# Designing a minibinder for a VRR-NUC domain protein

The target is a VRR-NUC domain containing protein, possibly just one domain of it: MALQPEQAEHINVVNWFHYQFPELADDFHHFANERKCSIQQGRTLKRMGVKKGVADFFLAIPLNGKAGLWLELKVGKNKPTKEQIAFAERKKWRHYEFAFVWGFEAAKEMILNYLKPYISTRDGIVLISCAE

The starting binder has 87 residues: MVELLTPSEAEIDRAIERVYRAIDENNGNPAIIVFGARPWPGGRPFTLDDPEEVRELIADFEESAEENPEHAAQFRALAAEARRLLQ

Folding the sequences together gives this model.
């Protein structure tokens, strides 16, 4: 079966992340949340703990007082579902950063922004507020 | 007793309304919508520009040190790190 447009963007994000941050590859997780299945397969997945609204990606690196970054990647004009928005709000209350991002470039920008304190340290950039 | 903070249904409904309004205000083509993490009690990021907010953060860490003797050194270290933002 041909790749869906959303799947192609997911692969682009993963490939980019592994190229830019190979040392963090094991910290960036994709969740395969949607599958076509029979009614019986759907019941089994639910009994195994699969839930609606879980975001596509999780960056398991606590930084800057935040427990990690959740990302839901959208393509085109696809809207978040109510379940995805409820998930995002609940994660916000559990001290996670969460973003909906439309397209590869927005995903890149959000990830780079989240990792800015780590990137500055890795590249030898001294934070001016700490050094002054 | 452990008490976890959970948004009410009304707070979730308001979040849904905000997201759909933001999408509409951008002609169905937003780039990013962020749900910023709620900070830990007294744990705002050290990148804050407002000195009064940094002083509040310091006070929260010092209060936590007094209320939690087993972790007091950790909270005082956090307060000391935050004080560097004022200098």
């Amino acid at each position: 079966m041909a790749l869906q447009p959303e799947q192609a963007e997911h692969i682009n994000v993963v490939n980019w992340f592994h190229y830019q941050f190979p040392e963090l590859a094991d910290d960036f997780h994709h969740f395969a949340n949607e599958r076509k299945c029979s009614i019986q397969q759907g019941r089994t997945l639910k009994r195994m703990g699969v839930k609606k609204g879980v975001a596509d990606f999780f960056l398991a690196i606590p930084l800057n007082g935040k427990a990690g970054l959740w990302l839901e990647l959208k393509v085109g004009k696809n809207k978040p579902t109510k379940e995805q928005i409820a998930f995002a709000e609940r994660k916000k209350w559990r001290h996670y950063e969460f973003a909906f991002v439309w397209g590869f470039e927005a995903a890149k920008e959000m990830i780079l922004n989240y990792l800015k304190p780590y990137i500055s340290t890795r590249d030898g950039i001294v934070l001016i507020s700490c050094a002054e | 007793m452990v008490e976890l903070l959970t948004p009410s249904e009304a707070e979730i409904d308001r979040a849904i309304e905000r997201v759909y309004r933001a999408i509409d205000e951008n002609n169905g083509n937003p780039a990013i919508i962020v749900f910023g993490a709620r900070p830990w009690p007294g744990g705002r990021p050290f990148t804050l520009d407002d000195p009064e907010e940094v002083r509040e953060l310091i006070a929260d860490f010092e209060e936590s040190a007094e209320e939690n003797p087993e972790h007091a050194a950790q909270f005082r270290a956090l307060a000391a790190e935050a004080r560097r933002l004022l200098q």

The site spans a target helix (K82 to R94), the adjoining strand (E97 to W102) and nearby loops and structural elements. All structures and effects here are expected from a prediction model, and real binding may differ. Mutations are always in the binder, and each round is made from, and compared with, the running best. That is initially the starting design, which the model cannot dock with confidence.

## The binder's loops

Problem: What is the likely effect of A31K?

Solution: Likely a gain in binding. A credible complex appears, with the backbone of loop residue 31 hydrogen-bonded to that of target W102. Alanine could make that bond too, so it does not explain lysine's advantage. A31K joins the running best.

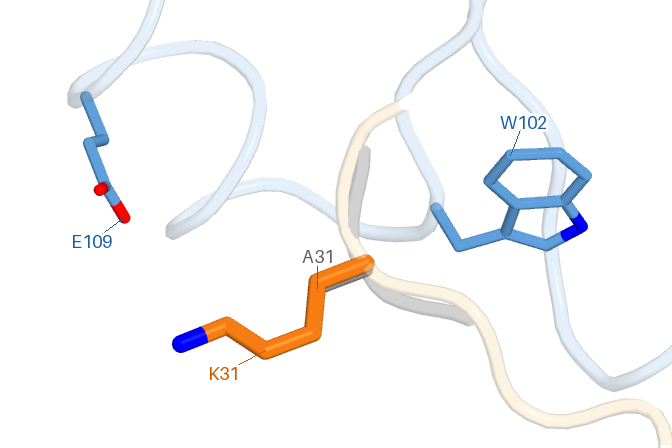
A31K near target W102 and E109, with the old side chain gray, the new one orange and target residues blue. Throughout, dashed lines are the polar contacts of just the one model drawn; some don't hold up in repeat predictions, and the text doesn't count them.

Problem: Imagine a version differing only by P45E. How would its affinity compare?

Solution: Predicted affinity is comparable, and the running best stays. The loop proline has no consistent partner, whereas glutamate forms a salt bridge with target K92. However, the binder repositions, and its N68, H71 and F75 leave target W93, perhaps cancelling the benefit.

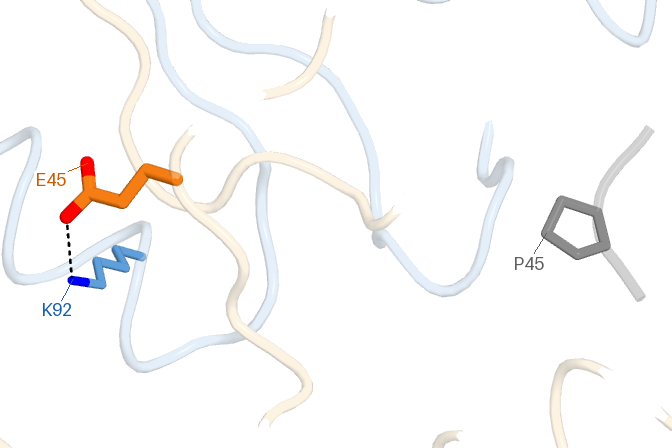
P45E and target K92, with the old binder superimposed on the new pose.

Problem: Should we worry about P7L+I16V+R38Y+E67F?

Solution: Yes, binding is predicted to worsen, and docking becomes uncertain. Beforehand, binder P7 rests against target E89, R90 and W93, and binder I16 against target K82 and I85. Binder R38 and E67 both lie near target K92. Removing the like-charge pairing at R38 might seem helpful, but the combination hides individual effects.

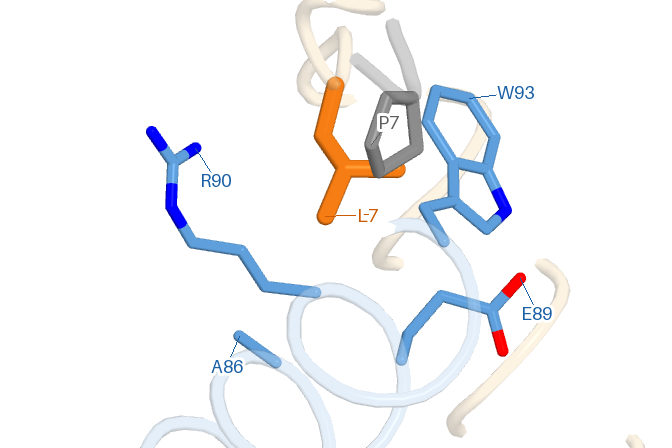
P7L with target A86, E89, R90 and W93.

Problem: Our budget covers only improvements. Does P7L alone qualify?

Solution: It doesn't; predicted binding goes down. This mutation is enough to leave the complex unresolved. Proline's rigid ring may hold the loop before the first helix against target W93 in a way flexible leucine cannot.

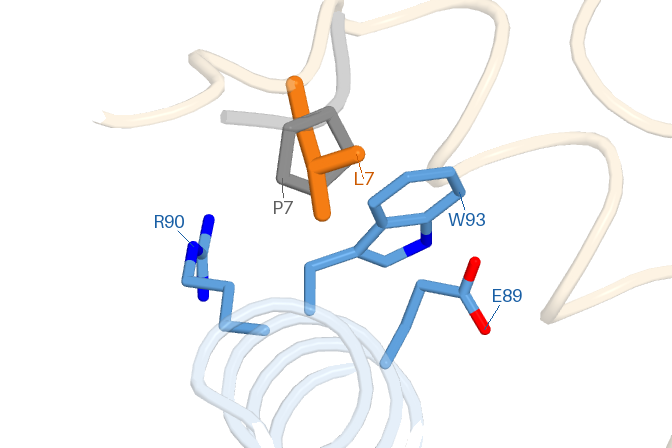
P7L beside target E89, R90 and W93.

## The binder's strand and its surroundings

Problem: What should we expect from I16V+I32K+F35L+F61Y?

Solution: Likely a loss in binding, with no reliable placement. Binder F35 normally nestles among target A88, E89, K92, F98 and F100, a space leucine may underfill. Binder I32 touches target V101, A106, E109 and M110, while binder F61 has no regular partner. Blame cannot be assigned.

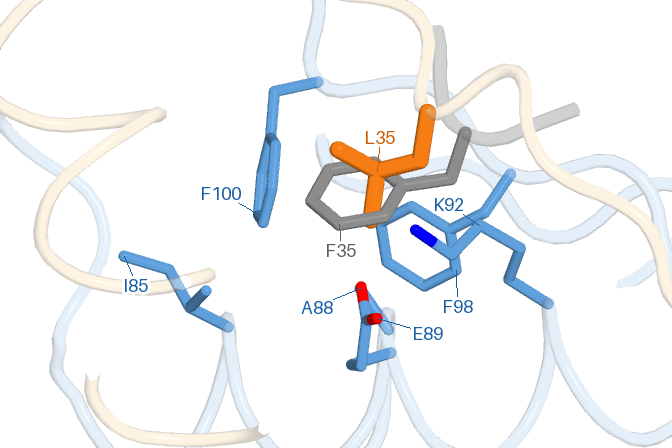
F35L among target I85, A88, E89, K92, F98 and F100.

Problem: How would affinity compare with N29L+P30I+V34L+F75M?

Solution: It is predicted to be lower, and the model loses confidence in the complex. In the running best, binder N29 grazes target K77, while binder P30, V34 and F75 meet target W102, M110 and W93, respectively. The replacements are all hydrophobic, but that does not ensure a fit.

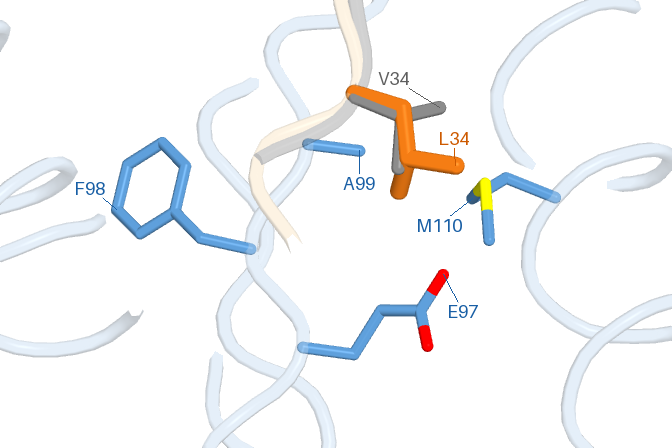
V34L with target E97, F98, A99 and M110.

Problem: Is P7L+I33V+F35M+P45S cause for concern?

Solution: Yes, modelled binding weakens and docking is unreliable. Binder I33 and F35 ordinarily pair backbones with target F100 and F98, and their side chains lie against the target's aromatic rings. Binder P45 has no fixed contact. Since P7L is harmful alone, this round says little about the other mutations.

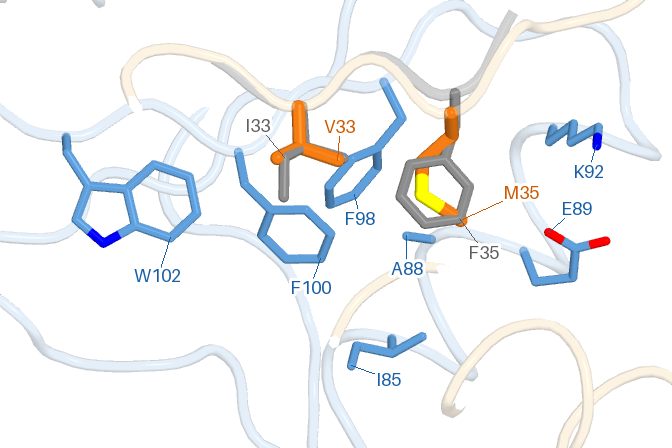
F35M and I33V near target I85, F98, F100 and W102.

Problem: If only gains count, does I16V+F35W+G36N+E53K make the cut?

Solution: It doesn't; expected binding falls, and no clear pose emerges. Tryptophan may crowd the space binder F35 fills, and asparagine restricts the backbone at binder G36, which skims target K92 and E97. Valine also shortens position 16, while binder E53 has no settled contact to lose. No single cause is isolated.

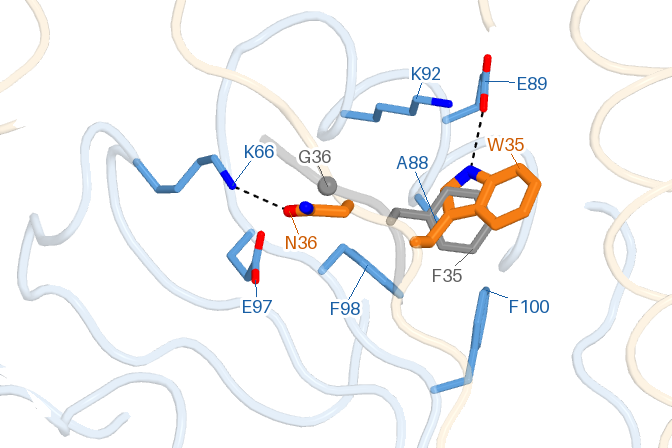
F35W and G36N near target K66, K92, E97, F98 and F100.

Problem: What does P30Y probably do?

Solution: It probably weakens binding, and the binder's placement becomes doubtful. Binder P30 leans on target W102. Tyrosine could in principle stack there, but proline's compactness or rigidity may matter more just before the strand.

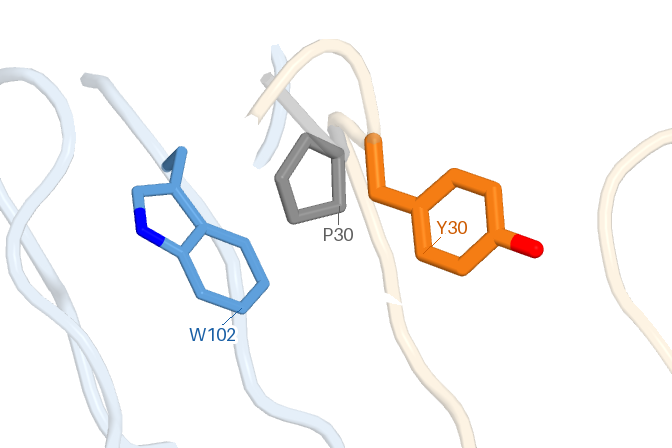
P30Y beside target W102.

## The binder's helices and strand

Problem: Picture a variant with only L57H. How does its affinity compare?

Solution: Predicted affinity is roughly unchanged, so the running best stays. Neither residue at this second-helix position consistently reaches the target. Salt bridges appear elsewhere, from binder K31 to target E109 and binder R38 to target E97, without a net benefit.

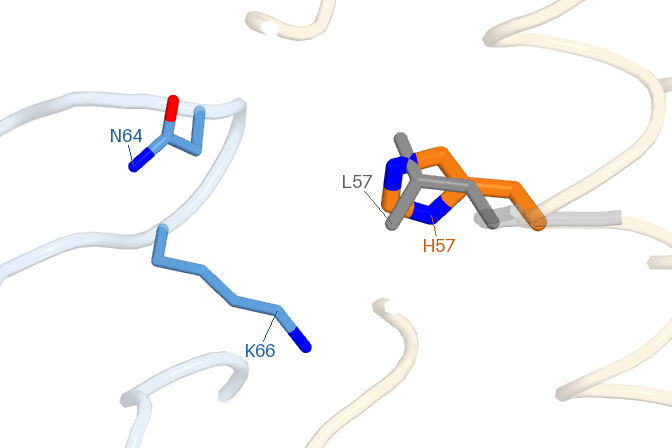
L57H with target N64 and K66.

Problem: Should I16H+I32E+I33L+S64M worry us?

Solution: No, it should enhance binding greatly, and it becomes the running best. Binder S64 only brushes target K92, whereas methionine reaches target W70, F87 and K91, plausibly filling a largely hydrophobic patch. Binder H16 and L33 keep their predecessors' partners, while binder E32 retains only target M110.

The binder also settles differently. Its D13 forms a salt bridge with target K82, and its V19 and Y20 meet target P80 and K79, although its N68 and H71 leave target W93. The credit belongs to the set.

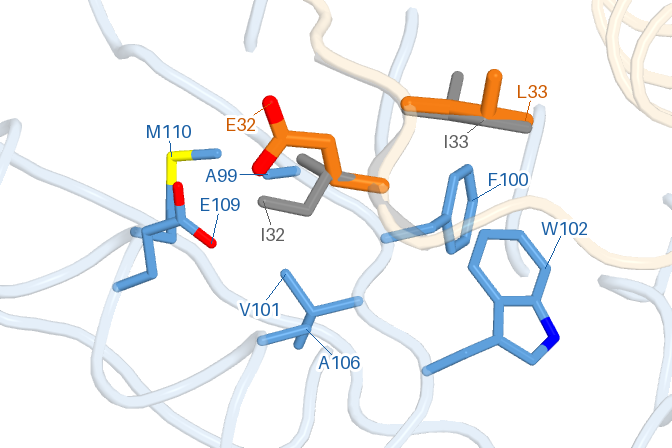
I32E and I33L near target F100, V101, W102, E109 and M110.

Problem: With funds only for stronger binders, does F61L qualify?

Solution: It doesn't; predicted binding drops sharply, and the complex is no longer well defined. In the new arrangement, binder F61 on the second helix contacts target F58. Leucine is hydrophobic too, but may lack the reach and flat face that this aromatic partner suits.

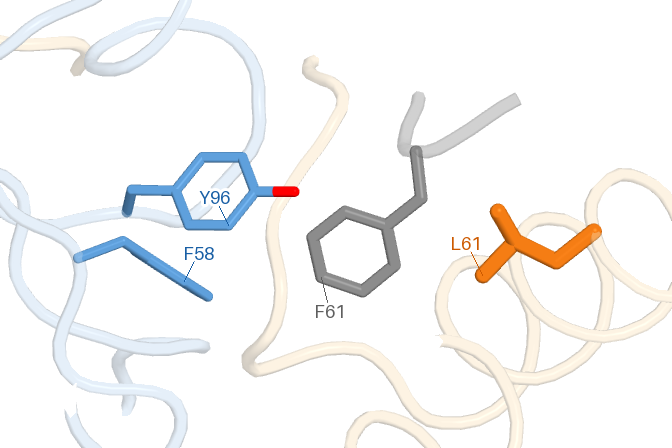
F61L with target F58 and Y96, the variant superimposed on the earlier pose.

Problem: What is the likely result of E9M+L33F+D60L+F61Y?

Solution: Likely a large loss in binding, with uncertain docking. Binder E9 normally forms a salt bridge with target K82, and binder D60 with target K91 and R94. Nonpolar replacements cannot do that. Binder positions 33 and 61 also grow against the target's aromatic rings, so charge and crowding are both possible explanations.

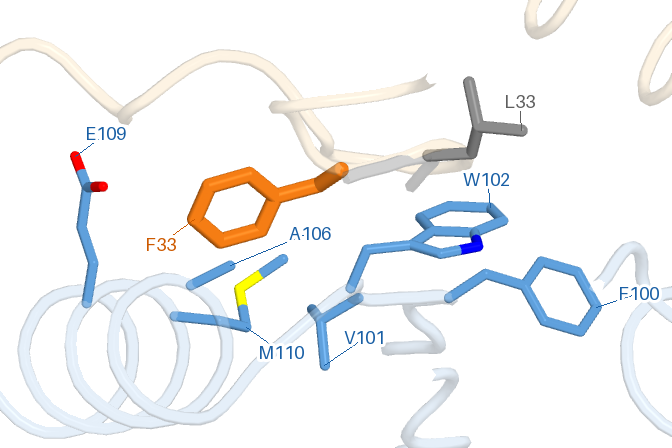
L33F near target F100, V101 and W102.

## The binder's outer helices and long loop

Problem: Suppose the only difference is E81R. How does affinity compare?

Solution: It is predicted to be far lower, with no trustworthy pose. Binder E81, on the third helix, has no lasting contact with the target, so contacts do not explain this. The charge reversal might disturb the binder's own fold.

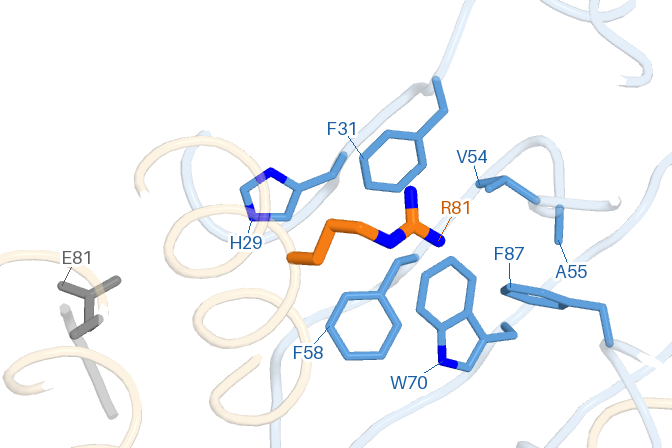
E81R with target H29, F31, F58 and W70, the variant superimposed on the earlier pose.

Problem: Is there reason to be wary of A15Y?

Solution: Yes, binding is predicted to worsen greatly, and the model cannot place the binder securely. Binder A15 sits against target E89, where helix meets helix. A tyrosine ring probably needs more room than is available.

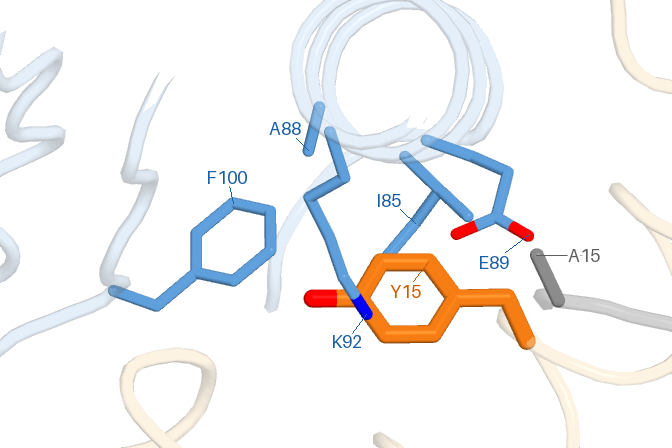
A15Y near target I85, A88, E89, K92 and F100.

Problem: Only improvements earn a place in the budget. Does F46M?

Solution: It doesn't; computed binding is flat, and the running best stays. Binder F46, in a loop, touches target P62, K66, A67 and H95 and bonds to the backbone of target G65. Methionine only rests against G65. New contacts, including binder A37 with target Y96 and binder P39 with target H95, may compensate.

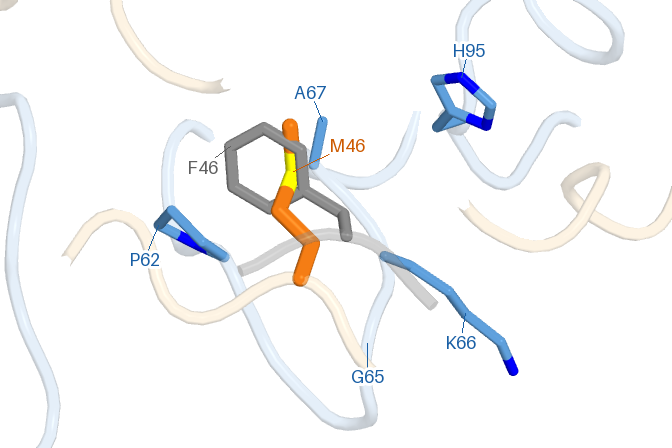
F46M with target P62, G65, K66, A67 and H95.

## The whole interface

The overall best carries I16H+A31K+I32E+I33L+S64M and is predicted to bind far better than the start, through a confidently modelled interface: MVELLTPSEAEIDRAHERVYRAIDENNGNPKELVFGARPWPGGRPFTLDDPEEVRELIADFEEMAEENPEHAAQFRALAAEARRLLQ

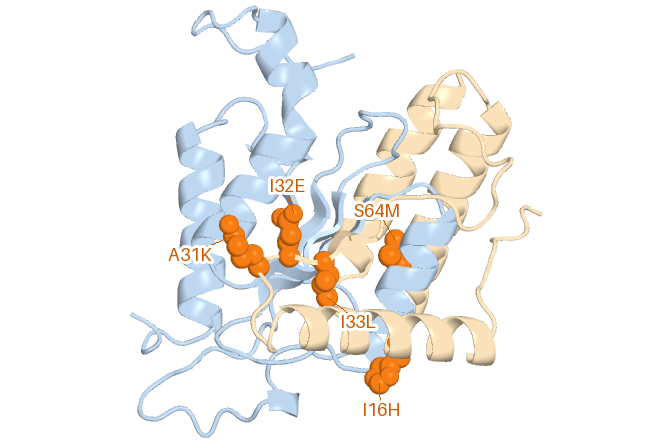
The final complex, with the target pale blue, the binder pale orange and side chains that differ from the start as orange spheres.

The predictions favor a binder whose residues 31, 33 and 35 pair backbones with target W102, F100 and F98. In the best design, binder L33 and F35 add hydrophobic contacts there, and binder F61 and M64 cover target F58, W70 and F87. Single mutations support lysine at 31, an aromatic ring at 61, a small side chain at 15, and prolines at 7 and 30. The preferences at 33, 35 and 64 rest only on combinations.

Around this core, the modelled interface matches charges: binder E9 and D13 with target K82, binder D60 with target K91 and R94, and binder R18 and K31 with target E89 and E109.

The predictions argue against bulk at binder position 15, replacing those two prolines, shrinking F61 or reversing the charge at 81. Binder positions 45, 46 and 57 tolerate the mutations tried singly, but an added salt bridge does not by itself guarantee stronger predicted binding.